Designing a minibinder against Cas4

A proline, whose side chain loops back onto its own backbone, sits in a helix beside several strands at the site considered here. The target is the CRISPR-associated exonuclease Cas4 from Thermotogaceae, possibly a single domain of it. All structures and binding changes below are predicted by computation, not observed in an experiment.

Target sequence: MITGTVLLSFTVCEREAWLIAHQIEPEQSNPFIEIGRLIHTESYRKNQIREIALPGIKIDMIYSQGQVTVVGEIKKSSKFLKGARLQLLYYLSELKKRGVHAAGKIMIPKEKKQIDINLDDQGIKDLNQAIENVEKLISLPKIPQKIRNAFCTKCGYEQFCWS

Starting 82-residue binder: QLYMNANFSPESKKAFEEFEKALEEKAPNLTVKEVEKEAEKEAKKLGIDVDFKLPIDIGDYEAVLLILEYNGEEAKLVIILN

Here is the predicted structure of the unmutated complex.
């Protein structure tokens, strides 16, 4: 099952993305239904900010600005911006399917940078291409080749790959 | 509004909460620039490292996002202005 976590991992390690995607059971509760309920209840309060952590989802900030729900992701640097953008595009797409029209924002405080992420025509095109590429990857009958990099020391599969 | 891991040490929780209290008592009367200056001053007193500051709009209010670090533990603080 393709998730925001799988899309993010795909930009870093295809083997991790493949492993995560094959461990997600299809009958788990849909966390975007829960987020939709929270937004409907809470986004009318102008100064409400929520952090959301559900299975397969981490949203650092969700809040309203005018009539628009904003989904915010806080990053330490712009190093993994491509993956963060795809992750947010996925969240916005899933919320839109459930009637929530949200805007995305990547926040990088150390760089004093904010990057607006919207589900516009280019964003939809990029997301669909990424989903297609991930679908090709996860349908392969064999696990992708392991590649040692600096990410491996923080990966939950390090022992599996290098033991 | 302060966001921190429930598993932080009591010392870290206390430091972050004291910082939040000190800033929130002053913030309604300050500009974004003044909040930045006051945050650096209070952080020095408490031994907190502050990553600055991202102006965001929450409803009709200006706010500032701060990332705080103390003893390797990281917290997020959002200060509402006005």

Each trial edits the binder and is compared with the working design, the best so far. The starting binder, which has no reliable modelled placement on the target, fills that role first.

Trial 1. What happens on changing glutamine 1 to glycine, leucine 65 to isoleucine and lysine 76 to glycine, all in strands, plus aspartate 60 to asparagine in a loop?

Prediction: The calculation disfavors the set. Neither version docks convincingly, so contacts offer no explanation and no single edit can be blamed.

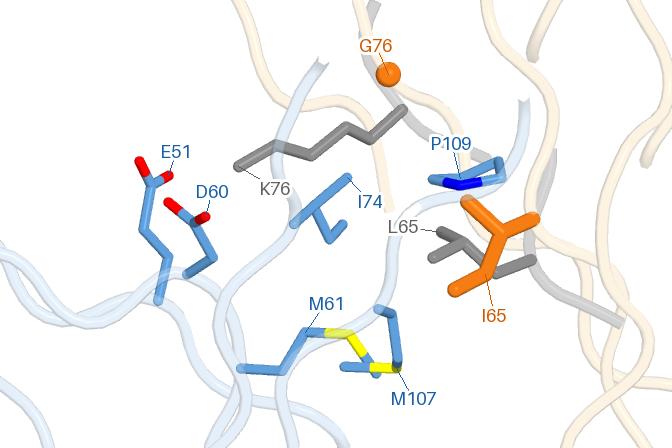
Leucine 65 to isoleucine and lysine 76 to glycine near target Asp60, Ile74, Met107 and Pro109, with old side chains gray, new ones orange and target residues blue. Throughout, dashed lines are the polar contacts of just the one model drawn; only those that persist from model to model count as bonds in the text.

Trial 2. How does leucine 65 to phenylalanine, in the third strand, fare?

Prediction: Predicted binding is reduced. The aromatic ring adds bulk, but the placement stays too uncertain to say what it meets.

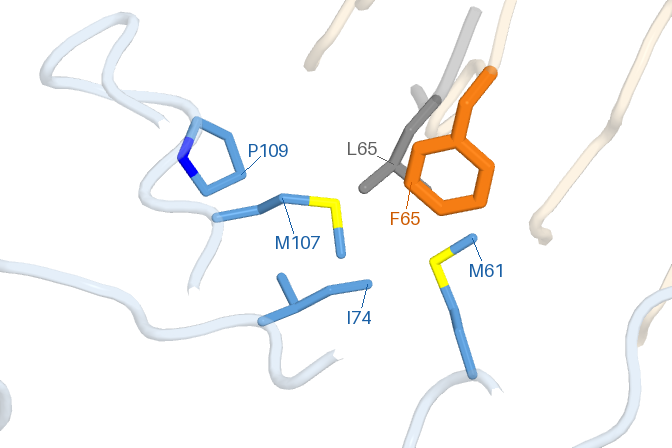
Leucine 65 to phenylalanine, with target Met61, Ile74, Met107 and Pro109.

Trial 3. What about leucine 54 to isoleucine, in the second strand?

Prediction: This variant is predicted to bind worse. The edit moves a branch closer to the backbone, and there are no dependable contacts to interpret.

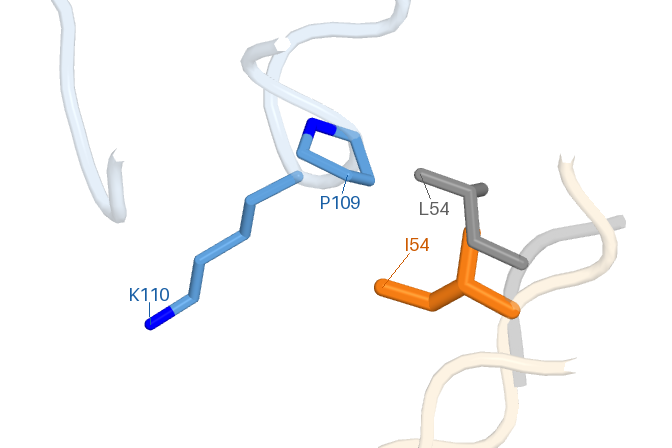
Leucine 54 to isoleucine near target Pro109 and Lys110, with the old binder laid onto the new pose.

Trial 4. What follows from leucine 65 to arginine?

Prediction: Arginine is disfavored by the calculation. A long, charged side chain replaces a hydrophobic one, and the binder still finds no settled position.

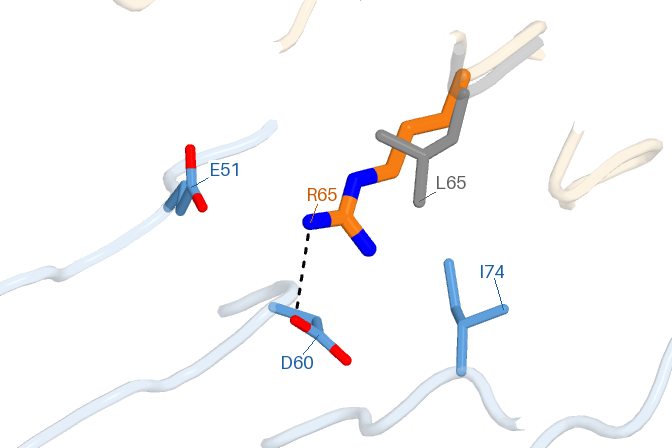
Leucine 65 to arginine near target Glu51, Asp60 and Ile74, with the old binder laid onto the new pose.

Trial 5. How do the strand edits tyrosine 3 to arginine, phenylalanine 52 to methionine, isoleucine 58 to leucine and glutamate 74 to tyrosine fare together?

Prediction: Predicted binding is reduced. Docking remains doubtful, leaving the cause unknown.

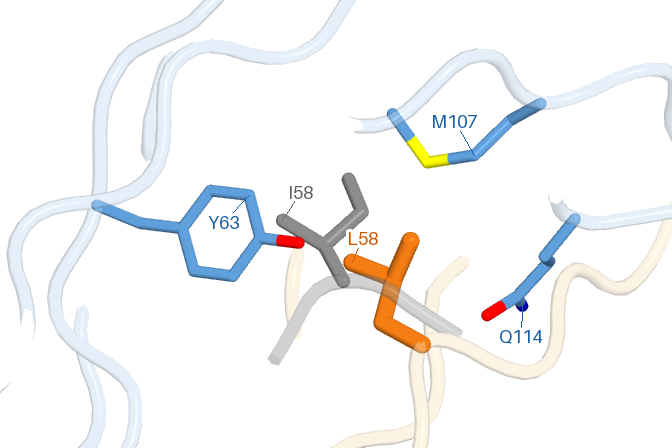
Isoleucine 58 to leucine near target Tyr63, Met107 and Gln114, with the old binder laid onto the new pose.

Trial 6. What comes of asparagine 5 to isoleucine, in the first strand, with isoleucine 58 to valine, in the second?

Prediction: The pair is predicted to bind worse. Like the earlier comparisons, this one involves only uncertain placements and says little about either position. The starting binder remains the working design.

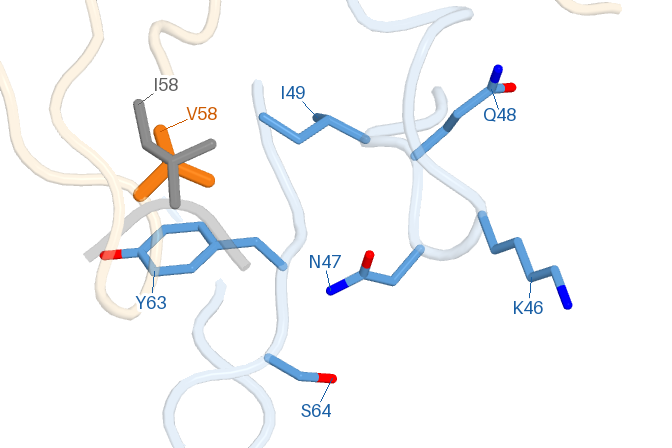
Isoleucine 58 to valine, with target Asn47, Ile49 and Tyr63.

Trial 7. What happens with asparagine 29 to aspartate, in a loop, and leucine 65 to isoleucine?

Prediction: The calculation favors the pair, and both edits are carried forward. The binder now has a credible placement, with its Ile65 resting against target Ile74, Met107 and Pro109. Isoleucine branches near the backbone, which suits a strand and plausibly fits this hydrophobic patch. Binder Asp29 makes no lasting contact with the target. Even so, isoleucine cannot take sole credit, since neither edit was tried alone and it also appeared in the disfavored set of trial 1.

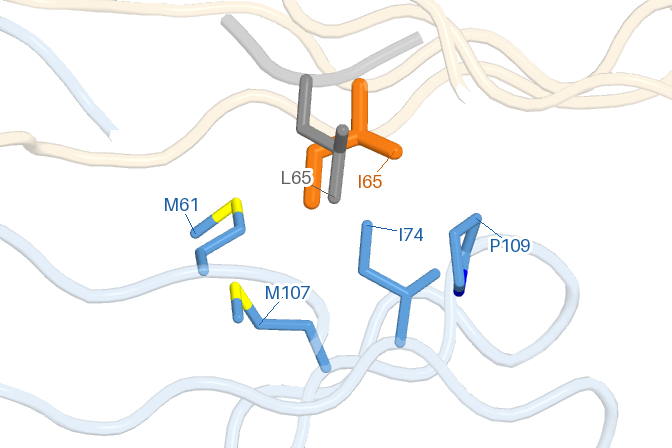
Leucine 65 to isoleucine, with target Met61, Ile74, Met107 and Pro109.

Trial 8. What is the effect of leucine 54 to aspartate with lysine 76 to phenylalanine, in the fourth strand?

Prediction: Predicted binding is greatly reduced. Binder Leu54 had nestled against target Met107, Pro109 and Lys112. Binder Lys76 had formed a salt bridge with target Asp60, and both leaned on target Ile74 and hydrogen-bonded to its backbone. The variant has no trustworthy placement. Aspartate brings charge to a largely nonpolar surface, while phenylalanine can form neither the salt bridge nor the hydrogen bond, so either edit could be responsible.

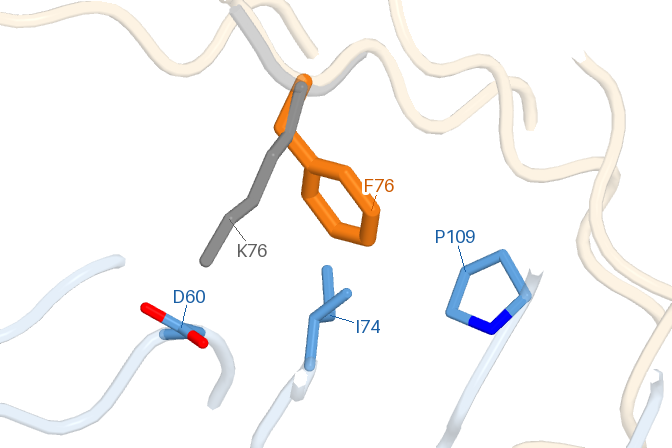
Lysine 76 to phenylalanine near target Asp60, Ile74 and Pro109, with the variant laid onto the earlier design's pose.

Trial 9. How does phenylalanine 52 to serine, in the second strand, fare?

Prediction: Serine is predicted to bind better and joins the working design. Like the ring it replaces, it lies against target Pro109 and Lys110, and neighboring binder Asp51 gains a salt bridge with that lysine. The smaller side chain may let these opposite charges approach each other.

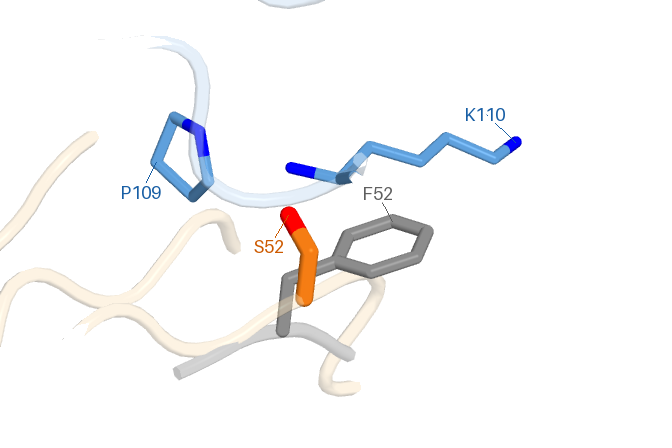
Phenylalanine 52 to serine, with target Pro109 and Lys110.

Trial 10. What about serine 52 to glutamine?

Prediction: The calculation strongly disfavors it. Serine's contact with target Pro109 and Lys110 gives way to an uncertain placement of the whole binder. Both residues are polar, so polarity alone does not seem to be enough. Nor is size a full explanation, because the binder docked with phenylalanine here.

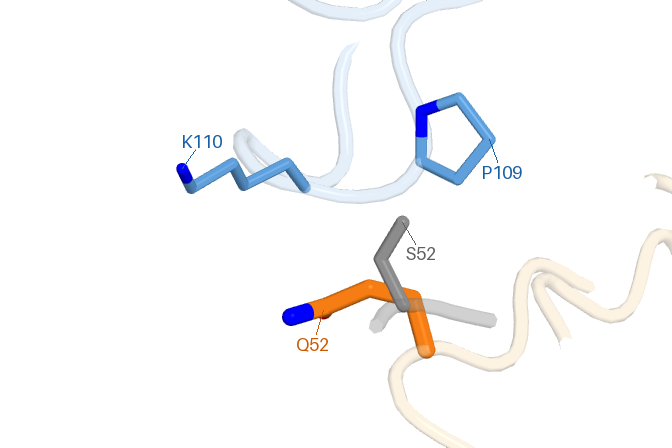
Serine 52 to glutamine, with target Pro109 and Lys110.

Trial 11. What follows from isoleucine 65 to threonine?

Prediction: This variant is predicted to bind far worse. Threonine still touches target Ile74 but no longer reaches Met107 or Pro109, and binder Tyr61 loses contact with target Asn47. Threonine branches as isoleucine does but is shorter and carries a hydroxyl, suggesting that the patch needs hydrophobic reach as well as shape.

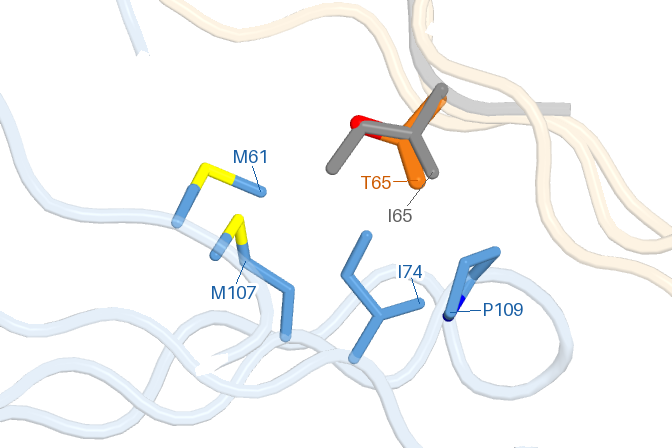
Isoleucine 65 to threonine, with target Met61, Ile74, Met107 and Pro109.

Trial 12. What happens on combining asparagine 5 to isoleucine, isoleucine 58 to valine and glutamate 74 to threonine, all in strands, with alanine 6 to glycine in a loop?

Prediction: Predicted binding is improved, and all four edits are kept. Binder positions 5 and 6 previously had no persistent target contact. Now Ile5 sits against target Glu51 and Asp60, and Gly6 grazes Glu51. Binder Val58 keeps the contact with target Tyr63 but gives up Ile49, which binder Tyr3 takes up as it leaves Glu51. Binder Thr74 only brushes target Lys76, where glutamate had made a salt bridge.

The new packing may outweigh that loss, though no edit is isolated. The edits at 5 and 58 were disfavored in trial 6, so their value seems to depend on the surrounding sequence.

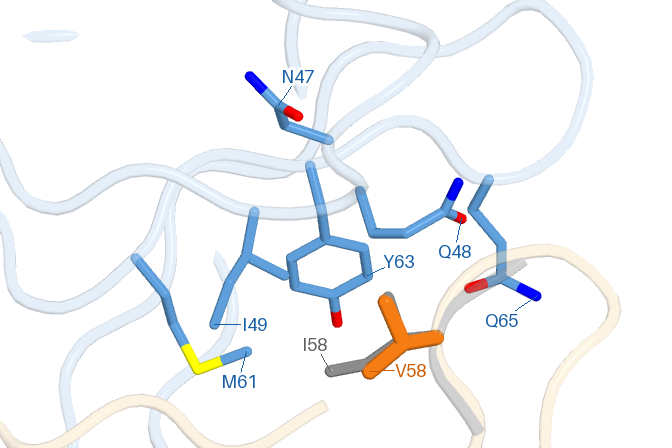
Isoleucine 58 to valine, with target Ile49, Met61 and Tyr63.

Trial 13. How does leucine 54 to lysine fare alongside valine 64 to isoleucine, in the third strand?

Prediction: The pair is heavily disfavored by the calculation, and its placement is unreliable. Binder Val64 had no regular target contact, whereas Leu54 lay against target Met107, Pro109 and Lys112. Lysine could suit that surface poorly and be repelled by Lys112, but an effect of the edit at 64 cannot be excluded.

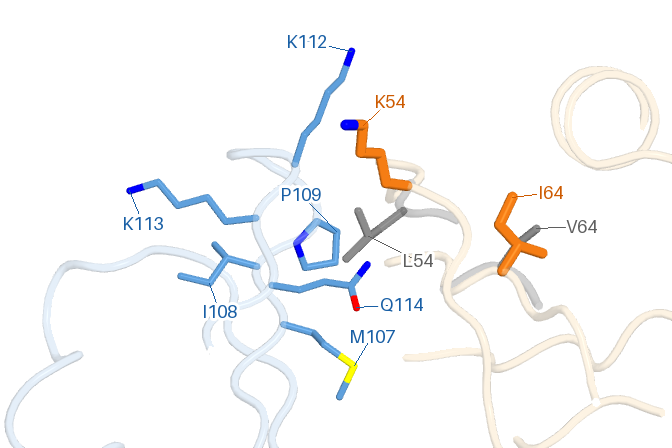
Leucine 54 to lysine and valine 64 to isoleucine near target Met107, Pro109 and Lys112, with the variant laid onto the earlier design's pose.

Trial 14. What comes of aspartate 51 to serine, aspartate 57 to asparagine and lysine 76 to asparagine, all in strands, plus glycine 59 to alanine in a loop?

Prediction: Predicted binding falls sharply. The binder no longer docks convincingly, and the edits remove the charges that paired binder Asp51 with target Lys110 and binder Lys76 with target Asp60. Binder Gly59 had hydrogen-bonded through its backbone to target Gln65 and the backbone of Ser64, an arrangement alanine might strain. Binder Asp57 had only skimmed target Tyr63 and Gln65. The individual effects cannot be separated.

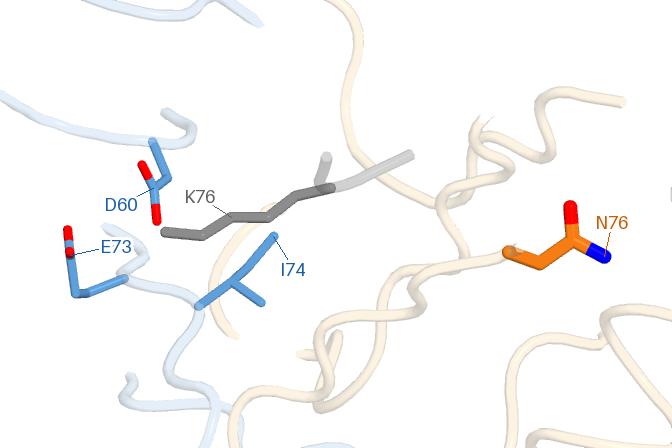
Lysine 76 to asparagine near target Asp60, Glu73 and Ile74, with the variant laid onto the earlier design's pose.

Trial 15. What is the effect of serine 52 to methionine?

Prediction: Methionine is predicted to bind much worse. Serine had fitted against target Pro109 and Lys110, and without it the placement becomes uncertain. Methionine and glutamine are both long and flexible, which may suit this spot less than compact serine or a flat ring, although the contacts do not establish this.

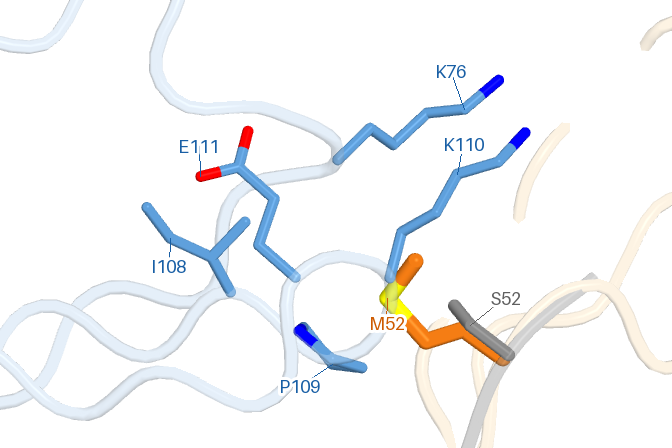
Serine 52 to methionine near target Pro109 and Lys110, with the variant laid onto the earlier design's pose.

The best design overall comes from trial 12 and carries the edits of trials 7, 9 and 12. It is predicted to bind far better than the start, with a confidently modelled interface.

Final sequence: QLYMIGNFSPESKKAFEEFEKALEEKAPDLTVKEVEKEAEKEAKKLGIDVDSKLPIDVGDYEAVILILEYNGETAKLVIILN

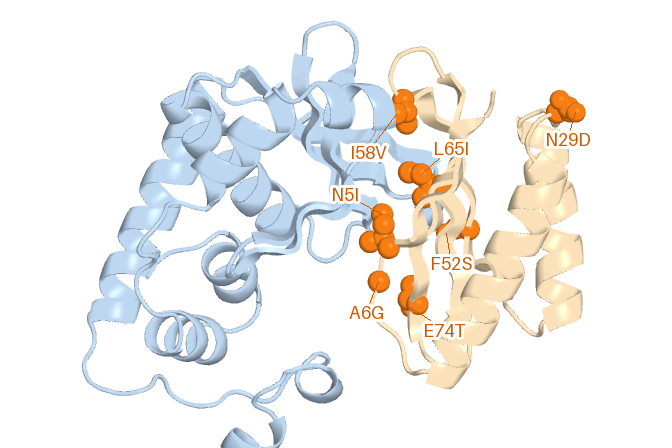
The whole final complex, with the target pale blue, the binder pale orange and side chains that differ from the start as orange spheres.

The predictions favor a binder whose strands cover target Ile74, Met107 and Pro109 with branched hydrophobic side chains. Binder Ile65 has the clearest support, joined by Leu54, Ile56 and Ile67. Nearby, binder Tyr3 and Val78 meet target Ile49, Val78 also meets Met61, Val58 meets Tyr63, and Ile5 meets Glu51 and Asp60.

Around this packing, the favored design pairs opposite charges: binder Asp51 with target Lys110, binder Glu69 with target Lys76, and binder Lys76 with target Asp60. It also keeps a small serine at binder position 52 and glycine at 59, whose backbone bonds to the target.

In the binder, the predictions argue against glutamine or methionine at 52, and against threonine or, less certainly, phenylalanine or arginine at 65. They also disfavor a charge at 54 and the loss of Lys76, though those changes were only tried alongside others.